Side-chain swaps in a nanobody against a T5 Orf172 domain protein

The target is a bacteriophage T5 Orf172 DNA-binding domain-containing protein from Betaproteobacteria.

Target sequence: MNIGSGQFVYMAMMQDSPYLVKIGHSHNPIDRERSLFDAGVPEPYHMLHVWEVHDMLHVEKGVIHPWLERFRNIYRKEIFHLDAIYPDLIDPEIWDSINGLNLANKLSGAIDDYLKQRNIAYQRVWYNDLERYDAAIQEQKKSS

Starting nanobody, numbered sequentially along the chain: EVQLVESGGGLVQAGGSLRLSCVASGISFGLRFMAWYRQPPGNERDWVATIIFGTTKYADSVKGRFTVSRDNAKNTLYLQMNSLEPEDTATYYCWDILQDIWGQGTLVTVSS

Modelled complex:
């Protein structure tokens, strides 16, 4: 049930790009969220969904990215187009931010199903748990 | 499991004020992507306000009268409603967008 690997695959979104998601990996998604802003991106990424797995590089690059290959952004290899994956689920009468979050939720369920189909063990990890995980790591750095 | 519970509804005269609360229990996403909706009697749910990515937005019918705020220490989202009008009569719901979870609603009745 609790994997305890410290290896995570994440889905993140920028506010002004609600139909694009980044699917990446990190040993500390909260720290990754902080560091992504500094790299010259136009705005912060926000973590939406996180999976703890036994082998984050394999799951990201060997399983999820190839499965979604035809929806990959041609310029940014870790970015995927939600509007290409689910073009018929966009409601033009609601805001793009709500549409984007709804499509990201739909994709996260599809990722769950695909990982189960591939017999890949995973555990969903919630943002408050990730914040506690990050705080524990930061406290250890102060003590060492 | 996550639950949202709205409270603070009731009967109020036109021109009055109410503050609604939405308390999240269980696993929380820090109330980062939340909305308030309302359902007037016999009508569909209407959008009232949203807080997404730290930005608040309001329906034109409530701008300047309603304010969304949150208290992350209490896992509580608030809707402060001032200068209430009879047209504000509705059941008010909070929505956690990422978890796709709605509260059960709290009834607000504004009498003239």
């Amino acid at each position: 049930m609790n994997i305890g690997s410290g290896q995570f695959v994440y889905m993140a979104m920028m506010q002004d790009s609600p139909y694009l998601v980044k699917i990446g990996h990190s040993h500390n998604p909260i720290d990754r969220e902080r560091s992504l802003f500094d790299a010259g991106v136009p705005e912060p990424y926000h973590m939406l969904h996180v999976w703890e797995v036994h082998d984050m590089l394999h799951v990201e690059k060997g399983v999820i990215h190839p499965w979604l290959e035809r929806f990959r952004n041609i310029y940014r290899k870790e970015i995927f187009h939600l509007d290409a994956i689910y073009p018929d689920l966009i409601d033009p009468e609601i805001w793009d931010s709500i549409n984007g979050l709804n499509l990201a939720n739909k994709l996260s369920g599809a990722i769950d199903d695909y990982l189960k189909q591939r017999n890949i063990a995973y555990q969903r990890v919630w943002y408050n748990d990730l914040e506690r995980y990050d705080a524990a790591i930061q406290e250890q750095k102060k003590s060492s | 499991e996550v639950q949202l519970v709205e409270s603070g509804g009731g009967l109020v005269q036109a021109g009055g004020s109410l503050r609604l609360s939405c308390v999240a229990s269980g696993i929380s996403f820090g109330l980062r992507f939340m909305a308030w909706y309302r359902q007037p009697p016999g009508n569909e749910r209407d959008w009232v306000a949203t807080i997404i990515f730290g930005t608040t937005k309001y329906a034109d019918s409530v701008k300047g009268r309603f304010t969304v705020s949150r208290d992350n220490a209490k896992n509580t989202l608030y809707l402060q409603m001032n200068s209430l009008e009879p047209e504000d009569t509705a059941t008010y719901y909070c929505w956690d967008i990422l978890q796709d979870i709605w509260g059960q609603g709290t009834l607000v009745t504004v009498s003239s």

All structures and outcomes here come from computational prediction, and none is measured.

The first trial is R32Y, in the binder's CDR1. Arg32 forms a salt bridge with the target's Glu33, hydrogen bonds to the backbone of Met47 and packs against Tyr127. Predicted binding is reduced, so the starting design remains the running best. The model cannot place the variant with confidence, leaving no contacts to inspect. Tyrosine may lack the flexible reach and charged, hydrogen-bonding tip that this site suits.

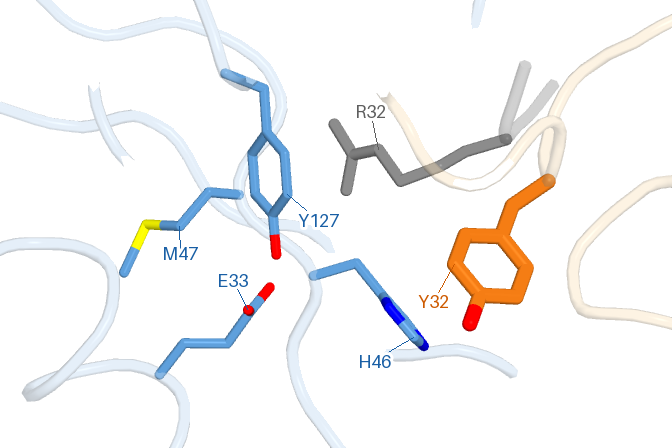
R32Y near the target's Glu33, Met47 and Tyr127, with the old side chain gray, the new one orange and target residues blue. In every panel, a dashed line is a polar contact in that particular model; the text counts only contacts that most of the models share.

Next door, F33L replaces a binder phenylalanine that rests on the target's Leu48 and Leu101. The variant is inferior by the score and is set aside. Its binding mode is uncertain. Leucine keeps the hydrophobic character, so the difficulty may be how its branched shape fits between these neighbors.

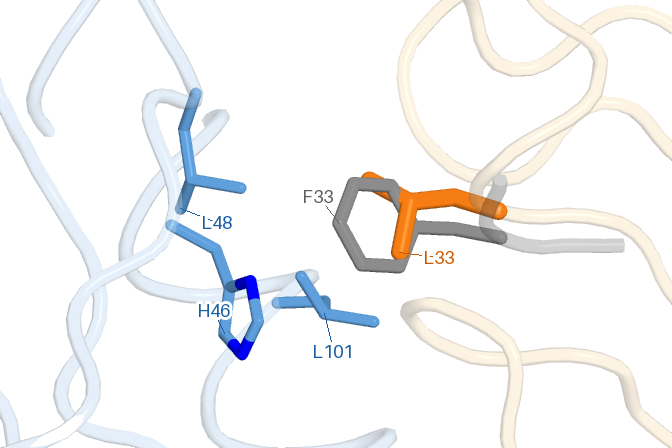
F33L with the target's His46, Leu48 and Leu101.

R32A cuts the binder's Arg32, with its links to the target's Glu33, Met47 and Tyr127, down to a methyl group. The swap is computed to be unfavorable, and no reliable complex emerges. Alanine is unlikely to clash, which suggests that arginine contributes something of its own.

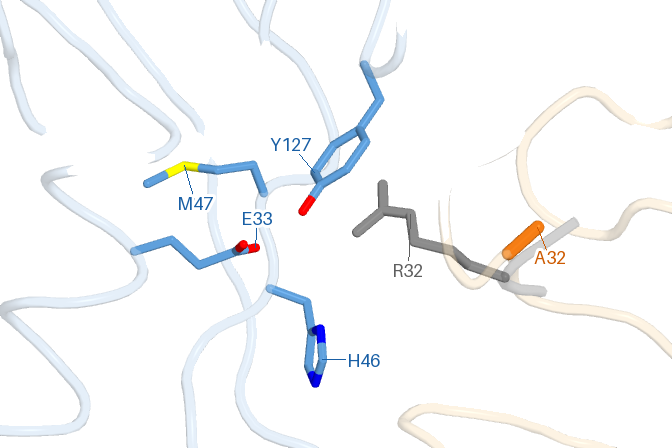
R32A with the target's Glu33, Met47 and Tyr127.

The following trial combines F29L+I97N+L98V. The binder's Phe29 lies against the target's Trp126. In CDR3, Ile97 and Leu98 pack on the target's Leu101 and Leu48 respectively, and their backbones hydrogen bond to its Asn105. Predicted binding is greatly reduced, with no dependable placement. A polar asparagine against a leucine is a plausible cost, but the swaps cannot be judged separately.

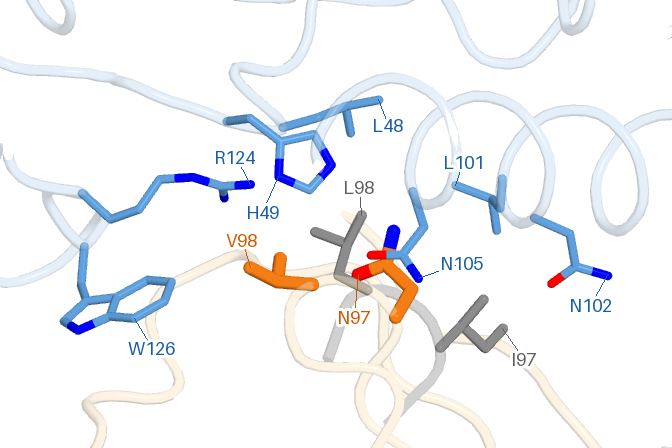
L98V and I97N near the target's Leu48, Leu101 and Asn105.

R32L puts a medium-sized hydrocarbon in place of the binder arginine that spans the target's Glu33, Met47 and Tyr127. This design is inferior by the score, and its position on the target is unresolved. Leucine might imitate arginine's nonpolar stem, but its side chain offers neither charge nor hydrogen bonds.

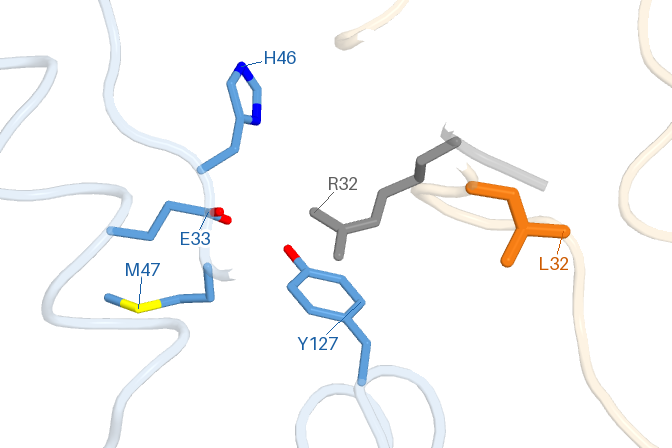
R32L with the target's Glu33, Met47 and Tyr127.

F29D exchanges the CDR1 ring that packs on the target's Trp126 for a short, acidic side chain. Predicted binding is greatly improved, and this becomes the running best. Asp29 only grazes the target's Trp126, Tyr127 and Asn128, so direct contacts do not explain the gain. A small polar residue may let the loop settle more easily beside this stretch.

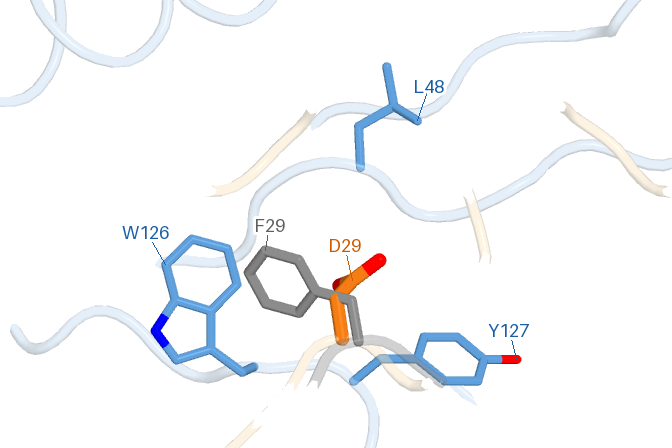
F29D with the target's Leu48, Trp126 and Tyr127.

T50M lengthens a CDR2 side chain that, in the running best, just brushes the target's Ile98. The swap is computed to be favorable and is carried forward with Asp29. Met50 packs on the target's Trp95 and Ile98, probably because its long, flexible, nonpolar chain fills space that threonine cannot.

Other contacts shift too. The binder's Asp29 now packs on the target's Trp126 and hydrogen bonds to the Tyr127 backbone. The binder's Ser28 trades its earlier bonds to the target's Asn128 for a backbone-to-backbone one, and the binder's Thr55 loses its hydrogen bond to the target's Gln15.

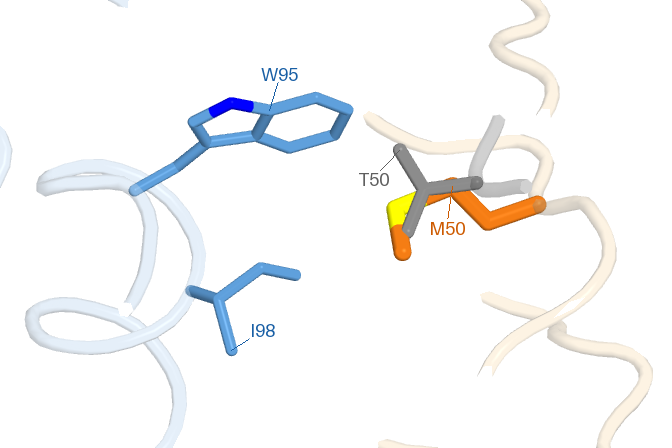
T50M with the target's Trp95 and Ile98.

R32A+F53G+L98E alters all three CDRs. Here the binder's Arg32 engages the target's Met47 backbone and Tyr127, without the salt bridge. Its Phe53 covers the target's Met13, Gln15, His46 and Leu101, and its Leu98 sits on Leu48 and His49. The combination is far inferior by the score and yields no trustworthy complex. R32A was already unfavorable alone, and removing a ring and placing a charge by a nonpolar patch may add to the cost.

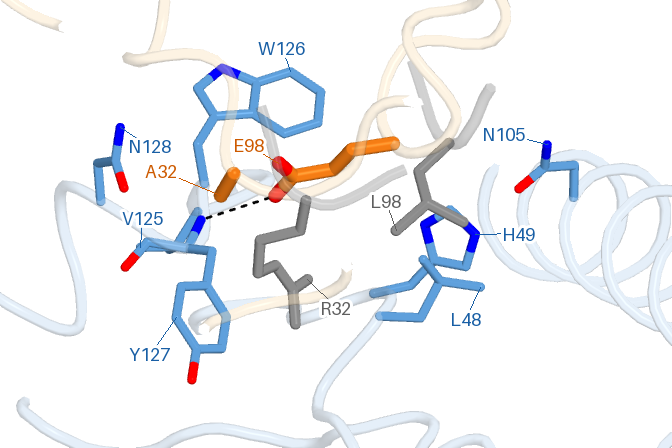
L98E and R32A near the target's Leu48, His49, Trp126 and Tyr127.

I52F enlarges a CDR2 residue that packs against Ile98 and Leu101 on a target helix. Predicted binding is reduced, so Ile52 stays. The ring keeps the target's Leu101 but meets Gln15 and Ser97 in place of Ile98. In CDR1, Asp29 loses its contacts with the target's Trp126 and Tyr127, and Ser28 changes its bond to Asn128. The extra bulk may nudge the whole binder out of position.

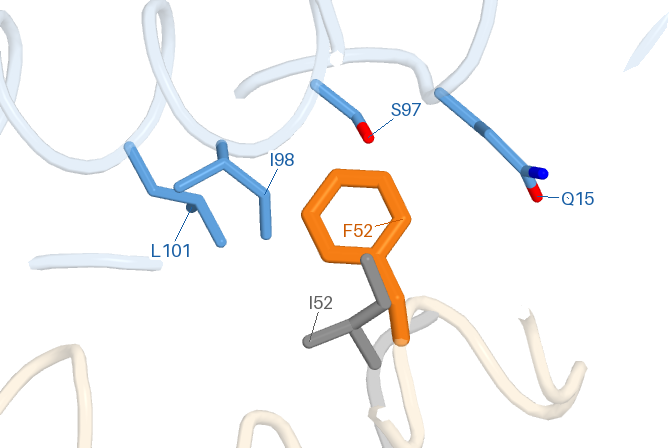
I52F with the target's Gln15, Ser97, Ile98 and Leu101.

L98T makes the CDR3 residue lying on the target's Leu48 and His49 smaller and more polar. Predicted binding is essentially unchanged, and the running best keeps leucine. Thr98 makes only glancing contact with the surrounding target residues, while the binder's Phe33 picks up the target's His46. Either that compensates, or leucine's packing here matters little.

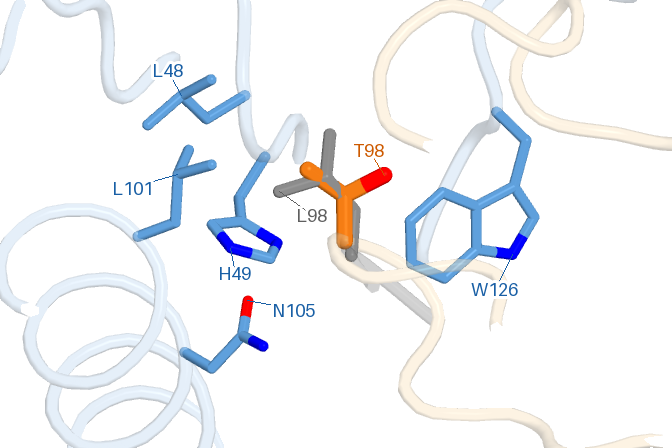
L98T with the target's Leu48, His49, Leu101, Asn105 and Trp126.

Then comes S28L+F33T+T55F. The binder's Ser28 shares a backbone hydrogen bond with the target's Asn128, its Phe33 packs on Leu48 and Leu101, and its Thr55 lightly touches Gln15. The result is superior by the score, and all three swaps enter the running best.

Leu28 and Phe55 hardly touch the target, and Thr33 retains only its Leu101. The binder's Phe53 takes up the target's Leu48 while leaving Met13. New hydrogen bonds run from the binder's backbone at Gly30 and Ile52 to the target's Asn128 and Gln15 respectively, while the binder's Ile27 and Asp29 stop packing on Trp126. The gain may come from this reseating, and no single swap can be credited. Despite the F33L result, position 33 evidently need not be aromatic in this setting.

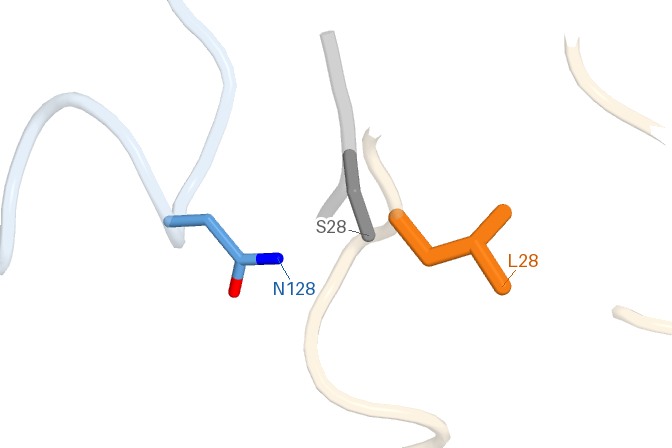
S28L beside the target's Asn128.

I27M+R32S+Q99E is tried on this new background. The binder's Ile27 skims the target's Asn128, its Arg32 holds the Met47 backbone and Tyr127, and its Gln99 packs on Trp126. The set is computed to be strongly unfavorable, and the model finds no convincing arrangement. Given the earlier trials, losing arginine is the likeliest cause, though the other swaps may contribute.

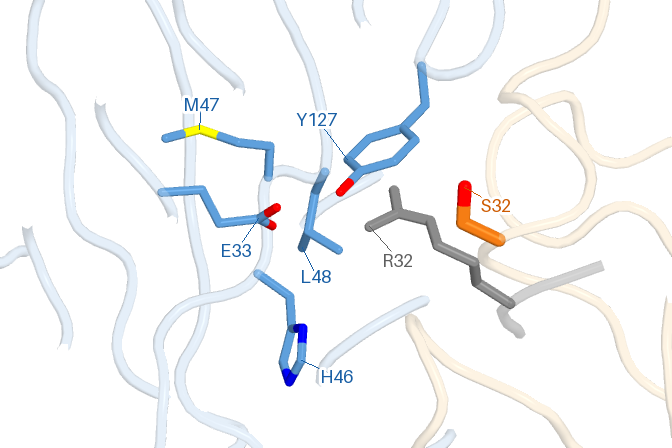
R32S near the target's Glu33, Met47 and Tyr127.

In D29V+M50L+Y58T, the binder gives up Asp29, which lies loosely along the target's Trp126 to Asn128, Met50, which packs on the target's Trp95 and Ile98, and Tyr58, which grazes that same tryptophan. Predicted binding is sharply reduced, and the placement is unreliable. Two residues that each helped when introduced are replaced at once, so either loss, or the change at 58, could be responsible.

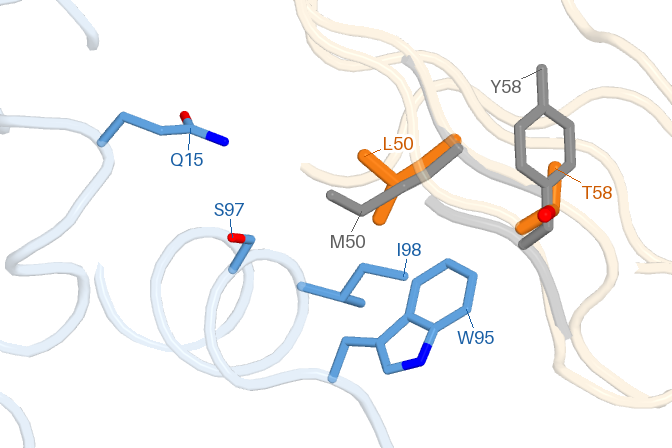
M50L and Y58T, laid onto the earlier design's pose, near the target's Trp95 and Ile98.

F53E puts an acid in place of the CDR2 ring that packs on the target's Gln15, His46 and Leu48. By the score, the variant is far inferior. Glu53 keeps only the His46 packing and sits close to the target's Glu33, and the binder's Ile52 loses its backbone bond to Gln15. Lost packing and repulsion between like charges probably act together.

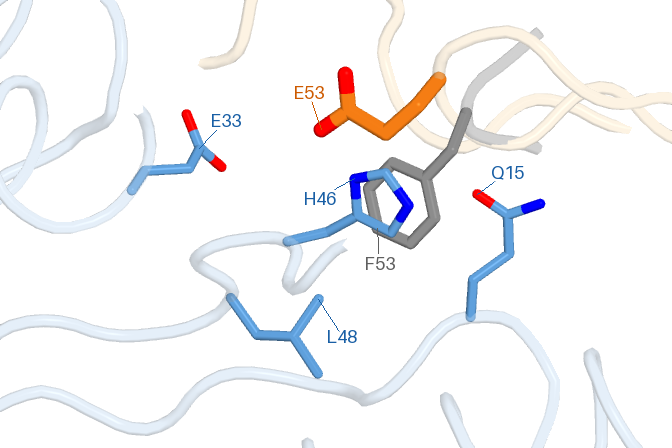
F53E with the target's Gln15, Glu33, His46 and Leu48.

R32W brings the largest aromatic side chain to the position where the binder's arginine meets the target's Met47 backbone and Tyr127. The swap is computed to be highly unfavorable, with no credible docking. Small, aliphatic and aromatic replacements have now all fared worse. Since the running best lacks the salt bridge, arginine's slender reach and backbone hydrogen bond seem to matter beyond charge pairing.

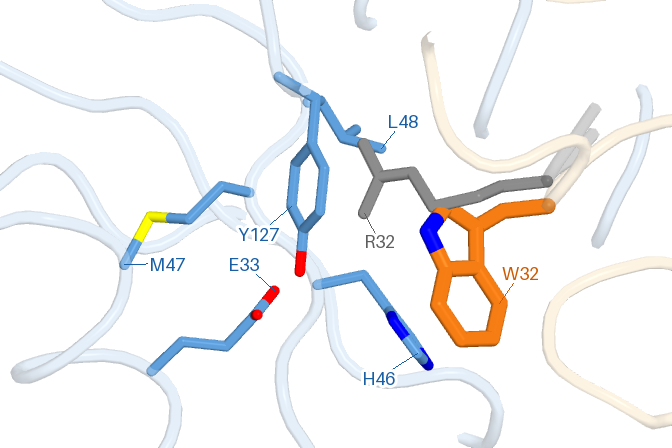
R32W near the target's Glu33, Met47 and Tyr127.

I97V trims one carbon from a CDR3 residue that packs on the target's Leu101 and bonds through its backbone to Asn105. Predicted binding stays about the same, and the swap is not kept. Val97 preserves both interactions, and the binder's framework Trp47 gains contact with the target's Ile98. The extra carbon appears dispensable.

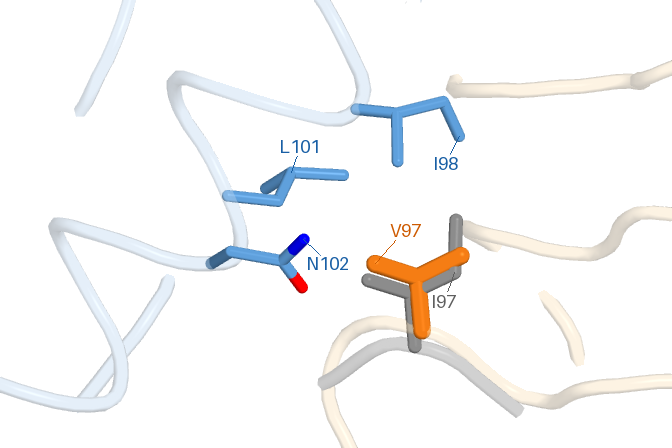
I97V with the target's Ile98, Leu101 and Asn102.

L98P replaces the binder leucine that now rests on the target's Leu48 and Leu101. Predicted binding is greatly reduced. Pro98 only brushes the target's His49, Asn105 and Trp126, and a restored salt bridge from the binder's Arg32 to the target's Glu33 does not make up the loss. Threonine was tolerated with similarly light contact, so proline's constraint on the CDR3 backbone is a likelier cause than lost packing alone.

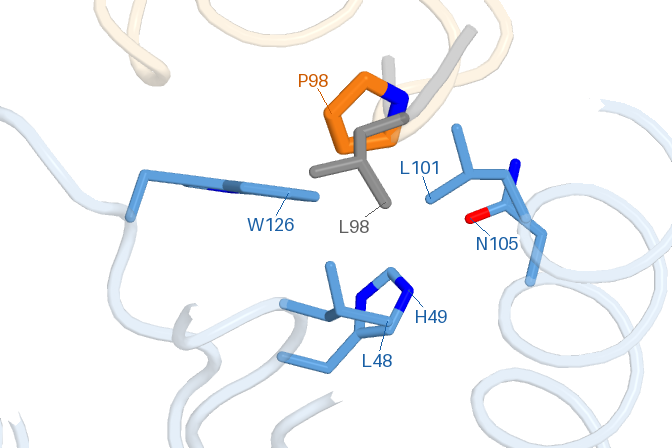
L98P with the target's Leu48, His49, Leu101, Asn105 and Trp126.

The best design overall carries S28L+F29D+F33T+T50M+T55F. It is far superior to the start by the score, and its interface is predicted with confidence.

Final sequence: EVQLVESGGGLVQAGGSLRLSCVASGILDGLRTMAWYRQPPGNERDWVAMIIFGFTKYADSVKGRFTVSRDNAKNTLYLQMNSLEPEDTATYYCWDILQDIWGQGTLVTVSS

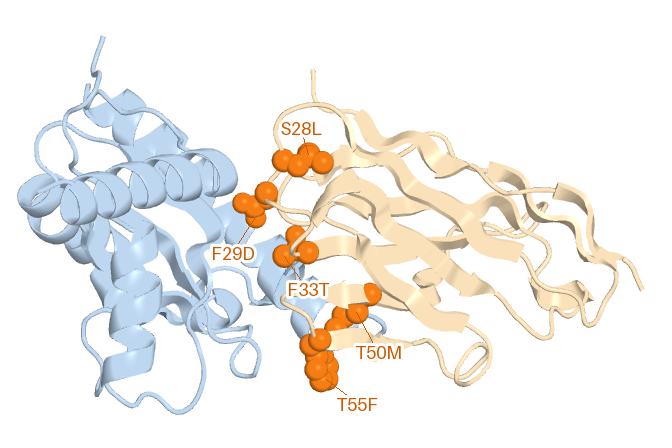
The final complex, with the target pale blue, the binder pale orange and the side chains that differ from the start as orange spheres.

The predictions favor a binder that covers the target's nonpolar patch at Trp95, Ile98, Leu101 and Leu48 with well-fitted hydrophobic side chains. On the binder, that means a long, flexible methionine at 50, isoleucine rather than a ring at 52, phenylalanine at 53, and isoleucine or valine at 97. The binder's Trp47 and Lys57 also lie on the target's Trp95, and the binder's own Trp95 on the target's Ile98, though none of these was varied.

Around that patch, the predictions favor arginine at binder position 32, reaching the target's Met47 backbone and Tyr127, and aspartate over phenylalanine at 29. Position 98 accepts leucine or threonine, while Leu28, Thr33 and Phe55 are supported only as a group. Backbone hydrogen bonds from the binder's Gly30, Ile52 and Ile97 to the target's Asn128, Gln15 and Asn105 complete the modelled interface. The changes to avoid are replacing Arg32, adding bulk at 52, placing an acid at 53 near the target's Glu33, and putting proline at 98.